# Two helices on a response regulator: reading a minibinder interface edit by edit

The target is a two-component response regulator from Legionellaceae, a family of bacteria; such proteins relay signals inside the cell.

Target sequence: MMDLAADKVDILYLEDDEVDIQSVERVFHKISSLIKIEIAKSGNQALDMLYGRNKENKIHPKLILLDINIPKMNGIEFLKELRDDSSFTDIEVFVLTAAYTSKDKLAFESLNIRGHLIKPLDYGEAIKLFWILQSM

The binder is a 75-residue minibinder.

Starting design: SRMTPEEIFDLAMEILEELKDLSPEERKKEGEEKFEELIEEMGVDEEEAERIRRIGFYSIKLLIMLEEEEEEEQQ

This is the structural model for those sequences.
Amino acid sequence: MMDLAADKVDILYLEDDEVDIQSVERVFHKISSLIKIEIAKSGNQALDMLYGRNKENKIHPKLILLDINIPKMNGIEFLKELRDDSSFTDIEVFVLTAAYTSKDKLAFESLNIRGHLIKPLDYGEAIKLFWILQSM
Amino acid sequence: SRMTPEEIFDLAMEILEELKDLSPEERKKEGEEKFEELIEEMGVDEEEAERIRRIGFYSIKLLIMLEEEEEEEQQ
């Protein structure tokens, strides 16, 4: 008996703002109702989900969308921990944020992100992410 | 293995931008025709051509559909 819900997570979205969460879910749902999105409201919660700790169901997403406006220390620390664990090297990371400064760019590019996107997530960018997911 | 899905999608976006002044139905038709011309020029085998066509045509359809929905939401 397989737990297909945990094995089929496409996107883990780190975001604590409910309006932004709903915006991303709406855009992807219009592209495909089969895209499975899980939400973490902090870097610590995301790590708990990735490791299956603190009563979180363990997941392994294909792609992480990371809002750096969630406490930056948690977002940066989350990504550092992610990149320090070889079991997560297959997970692609995109930063999705309202503003992406050159300081942010330097900090996150050294941690091997796949790209960065500016809120709101437009349909063109979402379709591109959809095709990336399909190739994985 | 020659074109990534991202490259195929970016090509679809470029084609549709060139056709931005046409109706949605004309953009779909001419966009697909332009895609076919590019596939023929690439000289890829038929399996790769079908893969590129499938991704490109679906991307064109999605882009046009979602652009129309955005315009309706801005009323």

Every structure and effect here is computed, drawn from a prediction model's view of the interface and not from experiment.

## How the starting design sits

The binder lays helix 1 and helix 3 against the target, while helix 2 makes no steady contact. At one end, binder residues Pro5, Phe9, Ile55 and Tyr58 gather around the target's Trp131, and Ser59 hydrogen-bonds to it. Glu6 and Asp10 form salt bridges with the target's Arg114 and Lys128. Further along helix 3, Leu62, Leu63 and Leu66 cover the target's Ile127, and Glu69 and Glu73 pair with its Lys30. Glu70 rests on its Tyr123.

Each step below edits the template, meaning the best design so far.

## The tryptophan patch and the acidic tail

Q: What does Y58A + E69Y + E70P do, all on helix 3?

A: Predicted affinity decreases, and the template stays. Tyr58 had covered the target's Phe130 and Trp131, Glu69 had paired with Lys30, and Glu70 had touched Tyr123. The model no longer places the binder with confidence, so no new contacts can be read. Losing the aromatic ring of Tyr58 probably contributes, though the three edits are not separated.

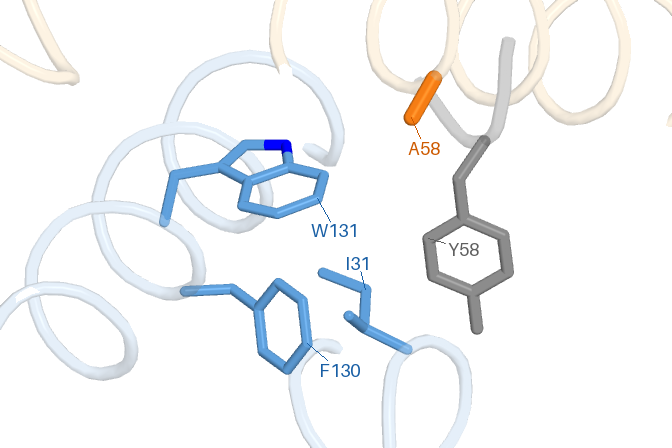
Y58A beside the target's Ile31, Phe130 and Trp131, with the old side chain in gray, the new one in orange and the target's residues in blue. The close-ups each come from a single predicted structure, whose polar contacts are dashed; the discussion ignores those that don't recur across predictions.

Q: What about E14A + E70D, one edit on helix 1 and one on helix 3?

A: Predicted affinity is essentially unchanged, so neither edit is kept. Residue 14 has no steady target contact before or after. Asp70 still rests on the target's Tyr123, as Glu70 did, and it keeps the negative charge, which may be why so little shifts.

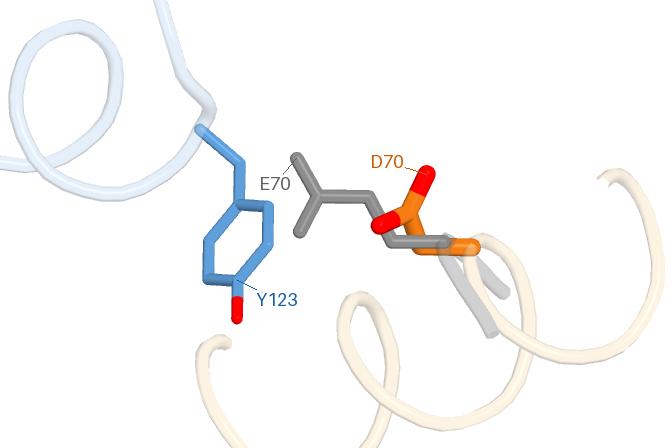
E70D beside the target's Tyr123.

Q: And P5A + F35H + S59T, spread over all three helices?

A: Predicted affinity increases, and all three edits join the template. Ala5 still touches the target's Trp131, Thr59 keeps the hydrogen bond to it, and residue 35 on helix 2 has no steady target contact either way. Leu66 even loses its contact with Ile127. The contacts do not explain the gain.

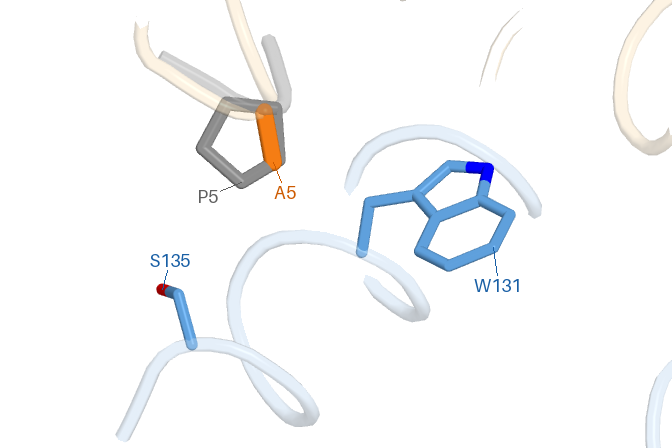
P5A beside the target's Trp131 and Ser135.

Q: How does the template take E6I + I55F + E69Q + E73D?

A: This set is expected to hurt badly, and the template stays. Glu6 had bridged to the target's Arg114 and leaned on Lys128 and Ile132; Ile55 had covered Trp131; Glu69 and Glu73 had paired with Lys30, with Glu73 also reaching Arg26. The confident placement is lost. E6I and E69Q both remove negative charge facing basic residues, a likely part of the loss.

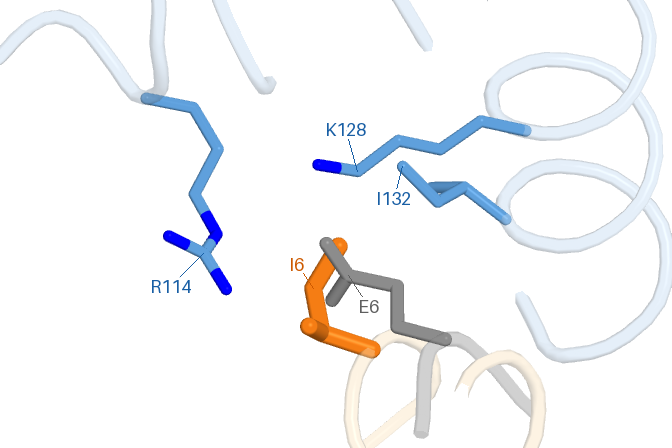
E6I beside the target's Arg114, Lys128 and Ile132.

## The middle of the two helices

Q: What follows from F9H on helix 1 with Y58F + L62M + I64V on helix 3?

A: The combination is expected to help, and all four edits carry forward. His9 gives up Phe9's packing on the target's Gly124 but hydrogen-bonds to that residue's backbone, while still covering Ile127 and Lys128. Phe58 keeps Phe130 and Trp131 and adds Ile31. Met62 holds Ile31 and Ile127, and residue 64 makes no steady contact. The salt bridge from Glu69 to Lys30 drops out of this model, so the new polar contact at Gly124 may be one of the things that compensate.

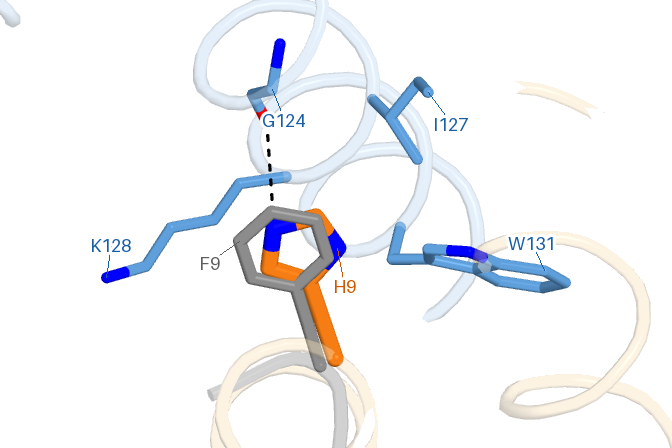
F9H beside the target's Gly124, Ile127, Lys128 and Trp131.

Q: What if the edits are E6Q + H9V + D10Y on helix 1 and L66E on helix 3?

A: Predicted affinity decreases sharply, and the template stays. Glu6 and Asp10 had paired with the target's Arg114 and Lys128, His9 had bonded to Gly124, and Leu66 had covered Lys30 and Tyr123. No reliable placement remains. Two acids facing basic residues disappear at once, which plausibly matters, but the share of each edit is unknown.

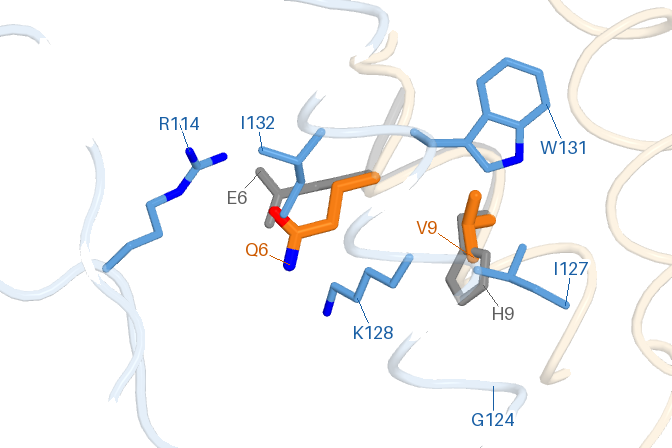
H9V and E6Q, laid onto the earlier design's pose, beside the target's Arg114, Gly124, Ile127, Lys128, Trp131 and Ile132.

Q: And A5H + L66F + E70L?

A: A large drop in predicted affinity follows, and nothing is kept. Ala5 had touched the target's Trp131, Leu66 had covered Lys30 and Tyr123, and Glu70 had only a faint contact with Tyr123. The binder's position becomes uncertain. Phe66 is bulkier than leucine and may not fit the same space.

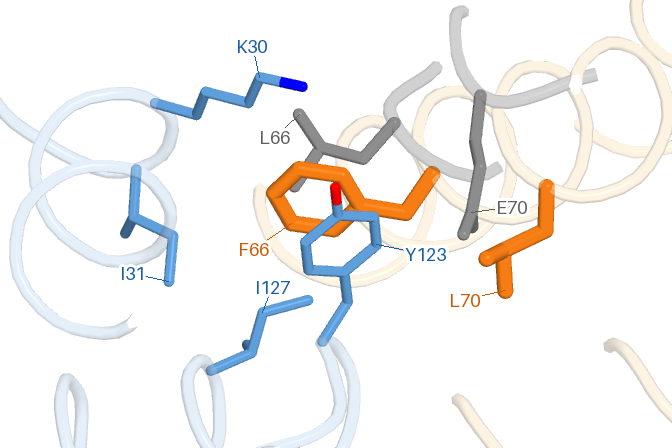
L66F and E70L beside the target's Lys30, Ile31, Tyr123 and Ile127.

Q: Does E6A + F58Y + T59F suit the template?

A: It is expected to hurt a great deal, so the template stays. Glu6 had bridged to the target's Arg114, Phe58 had covered Ile31, Phe130 and Trp131, and Thr59 had both packed on Ile127 and hydrogen-bonded to Trp131. The model loses its confident pose. T59F replaces a small polar residue with a large ring that cannot offer the same side-chain hydrogen bonding, one possible cause among three.

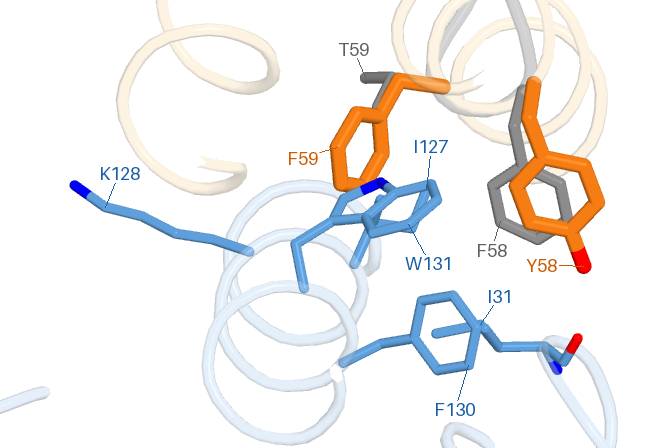
F58Y and T59F, laid onto the earlier design's pose, beside the target's Ile31, Ile127, Lys128, Phe130 and Trp131.

Q: What of D10E + F58Y + L63M + L66F?

A: Predicted affinity falls far, and the template is unchanged. Asp10 had paired with the target's Lys128, Phe58 had covered the Trp131 patch, and Leu63 and Leu66 had both rested on Tyr123. The placement is no longer trustworthy. D10E keeps its charge, so charge loss is no explanation here; the extra bulk of Phe66 is one candidate.

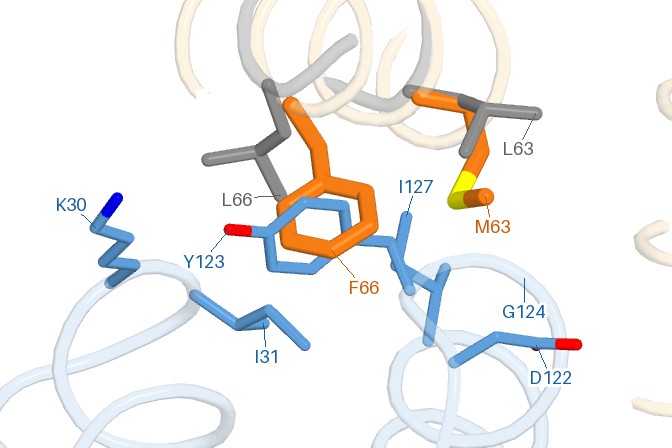
L66F and L63M, laid onto the earlier design's pose, beside the target's Lys30, Ile31, Asp122, Tyr123, Gly124 and Ile127.

## Tyr123, Lys30 and the outer faces

Q: What happens with E25A on helix 2 and E70D on helix 3?

A: Predicted affinity increases, and both edits are carried forward. Glu70 had barely met the target's Tyr123; Asp70 packs on it and hydrogen-bonds to it. His9 also gains contact with Trp131. Residue 25 touches nothing on the target. The new hydrogen bond may help, but E70D changed little in its earlier pairing with E14A, so its value seems to depend on the surroundings, or E25A contributes.

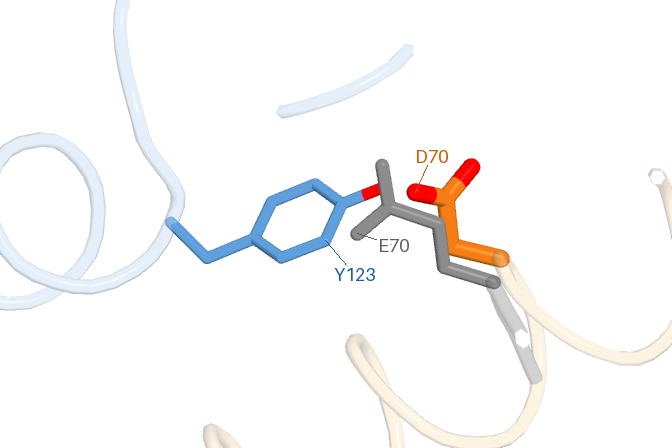
E70D beside the target's Tyr123.

Q: How about M3L + L11K + M65K?

A: These edits are expected to help, and all three enter the template. Residues 3 and 11 have no steady target contact before or after. Lys65 only grazes the target's Lys30, as Met65 did, and Ala5 gains contact with Trp131. Two lysines offer no obvious attraction, so the contacts leave the gain largely unexplained.

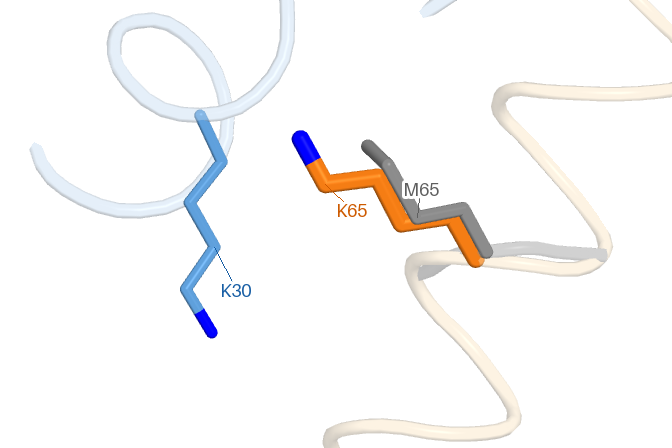
M65K beside the target's Lys30.

Q: What does E6R + E67R + E69G + E73Y bring?

A: A severe loss of predicted affinity, and the template stays. Glu6 had bridged to the target's Arg114 and Lys128, Glu69 to Lys30, and Glu73 to Arg26 and Lys30, while Glu67 had only brushed Tyr123. None of this survives in a confident pose. Arg6 would put positive charge against positive charge, a likely source of repulsion.

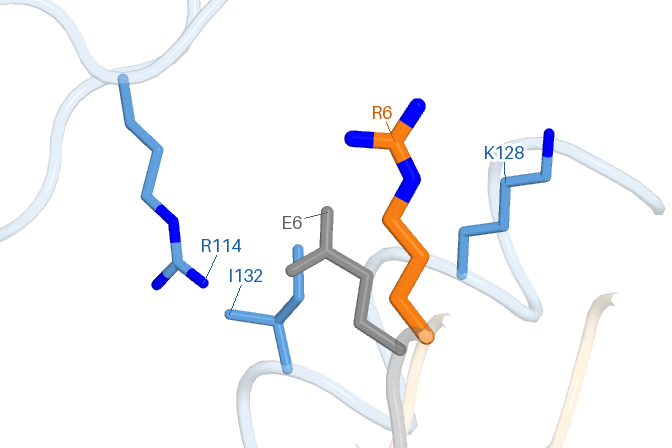
E6R beside the target's Arg114, Lys128 and Ile132.

Q: And M62A + E69K + E73R, all on helix 3?

A: Predicted affinity again decreases by a wide margin, and no edit is kept. Met62 had covered the target's Ile31 and Ile127, and the two glutamates had paired with Lys30 and Arg26. The pose is no longer reliable. Reversing both charges beside basic residues probably repels, though M62A also removes greasy surface.

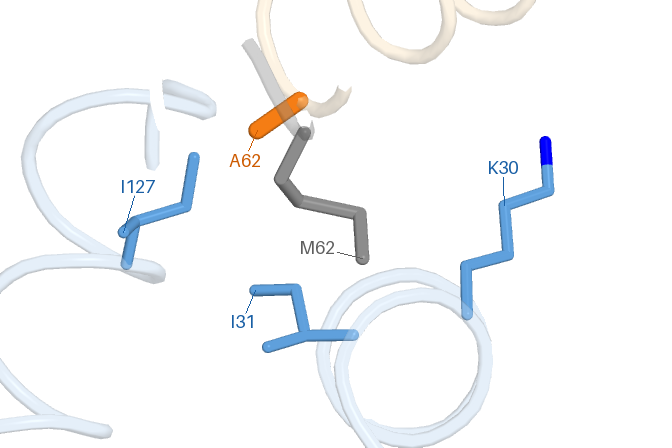
M62A, laid onto the earlier design's pose, beside the target's Lys30, Ile31 and Ile127.

## Side-chain size along the interface

Q: What about D10L + R54Y + L66V + D70S?

A: This is expected to hurt strongly, and the template stays. Asp10 had paired with the target's Lys128, Leu66 had covered Lys30, Ile31, Tyr123 and Ile127, and Asp70 had bonded to Tyr123; Arg54 had hardly met Trp131. The confident pose disappears. Val66 is smaller than leucine and likely covers less, but the edits cannot be told apart.

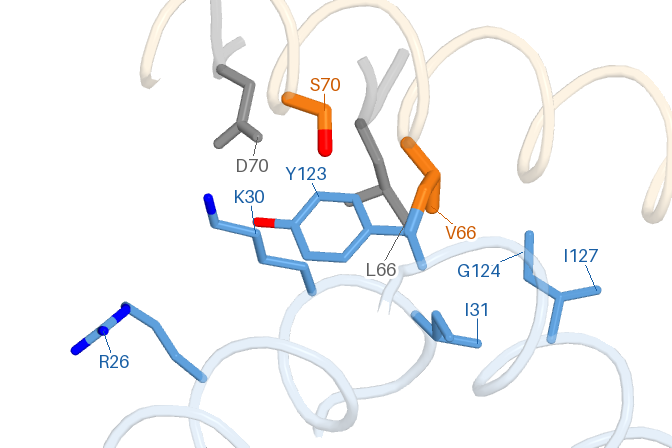
L66V and D70S beside the target's Arg26, Lys30, Ile31, Tyr123, Gly124 and Ile127.

Q: What does K28E + E32L on helix 2 do alongside M62T on helix 3?

A: Predicted affinity stays about level, so the template is kept. Helix 2 still has no steady target contact. Thr62 holds the target's Ile127 but loses Ile31, as expected of a shorter side chain. Phe58 gains Ile127, while Thr59 and Leu66 lose it, and Leu66 also leaves Ile31.

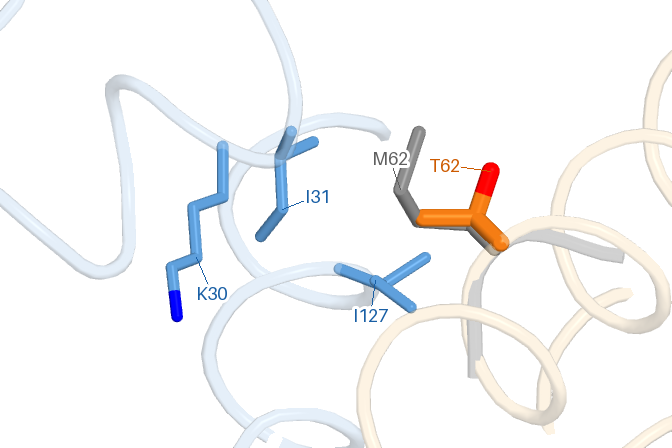
M62T beside the target's Lys30, Ile31 and Ile127.

Q: And R54K + I55A + E73I, again on helix 3?

A: Predicted affinity drops steeply, and the template stays. Ile55 had covered the target's Trp131, Glu73 had paired with Arg26 and Lys30, and Arg54 had made only slight contact with Trp131. No dependable pose remains. Ala55 offers less greasy surface and Ile73 no charge; either could contribute.

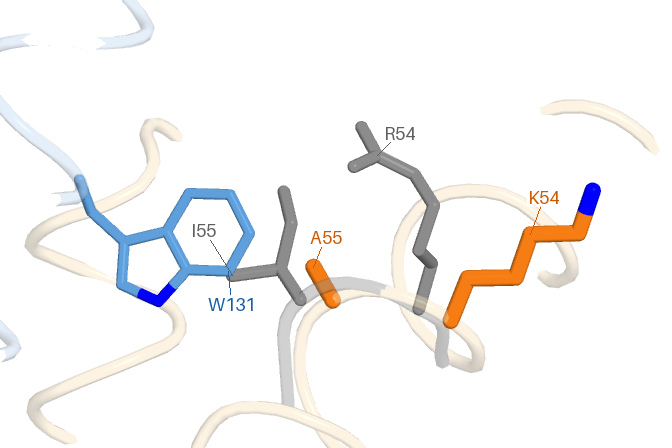
I55A and R54K, laid onto the earlier design's pose, beside the target's Trp131.

Q: What becomes of A5F + M13Y + E67D + E69D?

A: The set is expected to hurt badly, and it is not kept. Here the new contacts can be read. Phe5 holds the target's Trp131 and adds Ser135, and Tyr13 stays on Gly124. Yet Asp69 loses Lys30, Glu6 loses its bridge to Lys128, His9 leaves Trp131 and Phe58 leaves Ile31. Aspartate's shorter side chain may explain the loss at Lys30.

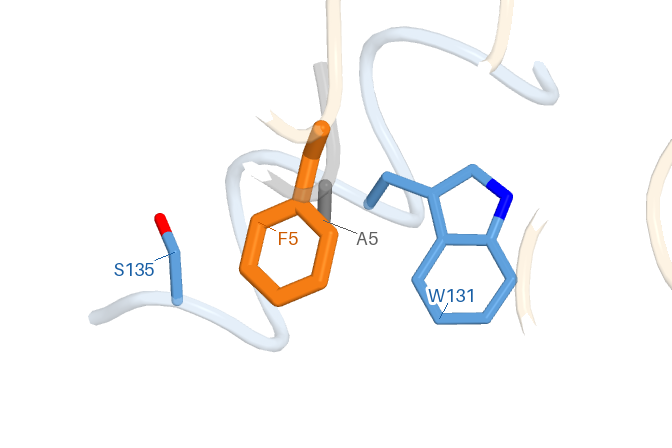
A5F beside the target's Trp131 and Ser135.

## The finished interface

The overall best is the template set by M3L + L11K + M65K, with the edits carried into it. Its predicted affinity is far above the starting design's, and its modelled pose is confident.

Final design: SRLTAEEIHDKAMEILEELKDLSPAERKKEGEEKHEELIEEMGVDEEEAERIRRIGFFTIKMLVKLEEEDEEEQQ

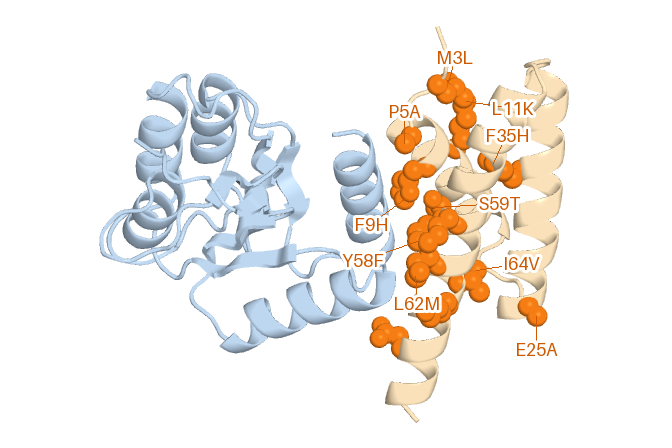
The whole final complex, with the target in pale blue, the binder in pale orange and the side chains that differ from the start as orange spheres.

## What this target wants from a binder

The predictions favor a greasy stripe flanked by acids. Around the target's Trp131, they favor small Ala5, greasy Ile55, aromatic Phe58 and small, polar Thr59. Larger replacements at 5 and 59, and both replacements at 55, appear only in sets expected to hurt.

Over the target's Ile31, Tyr123 and Ile127, leucine is the safest choice at 66: valine, phenylalanine and glutamate all come with large predicted losses. Position 62 is more tolerant, since methionine sits in a helpful set and threonine in a neutral one, though alanine is part of a harmful one.

Glu6, Asp10, Glu69 and Glu73 face the target's Arg114, Lys128, Lys30 and Arg26. Every replacement tried there accompanies a predicted loss, even the swaps between aspartate and glutamate, so both charge and length may matter. Avoid positive charge here above all. At 70, aspartate looks best beside Tyr123, and at 9, histidine suits Gly124.

These lessons keep one doubt: edits always came in groups, so no position's effect is isolated. Some gains also came with edits that touch nothing on the target, and the contacts cannot say why.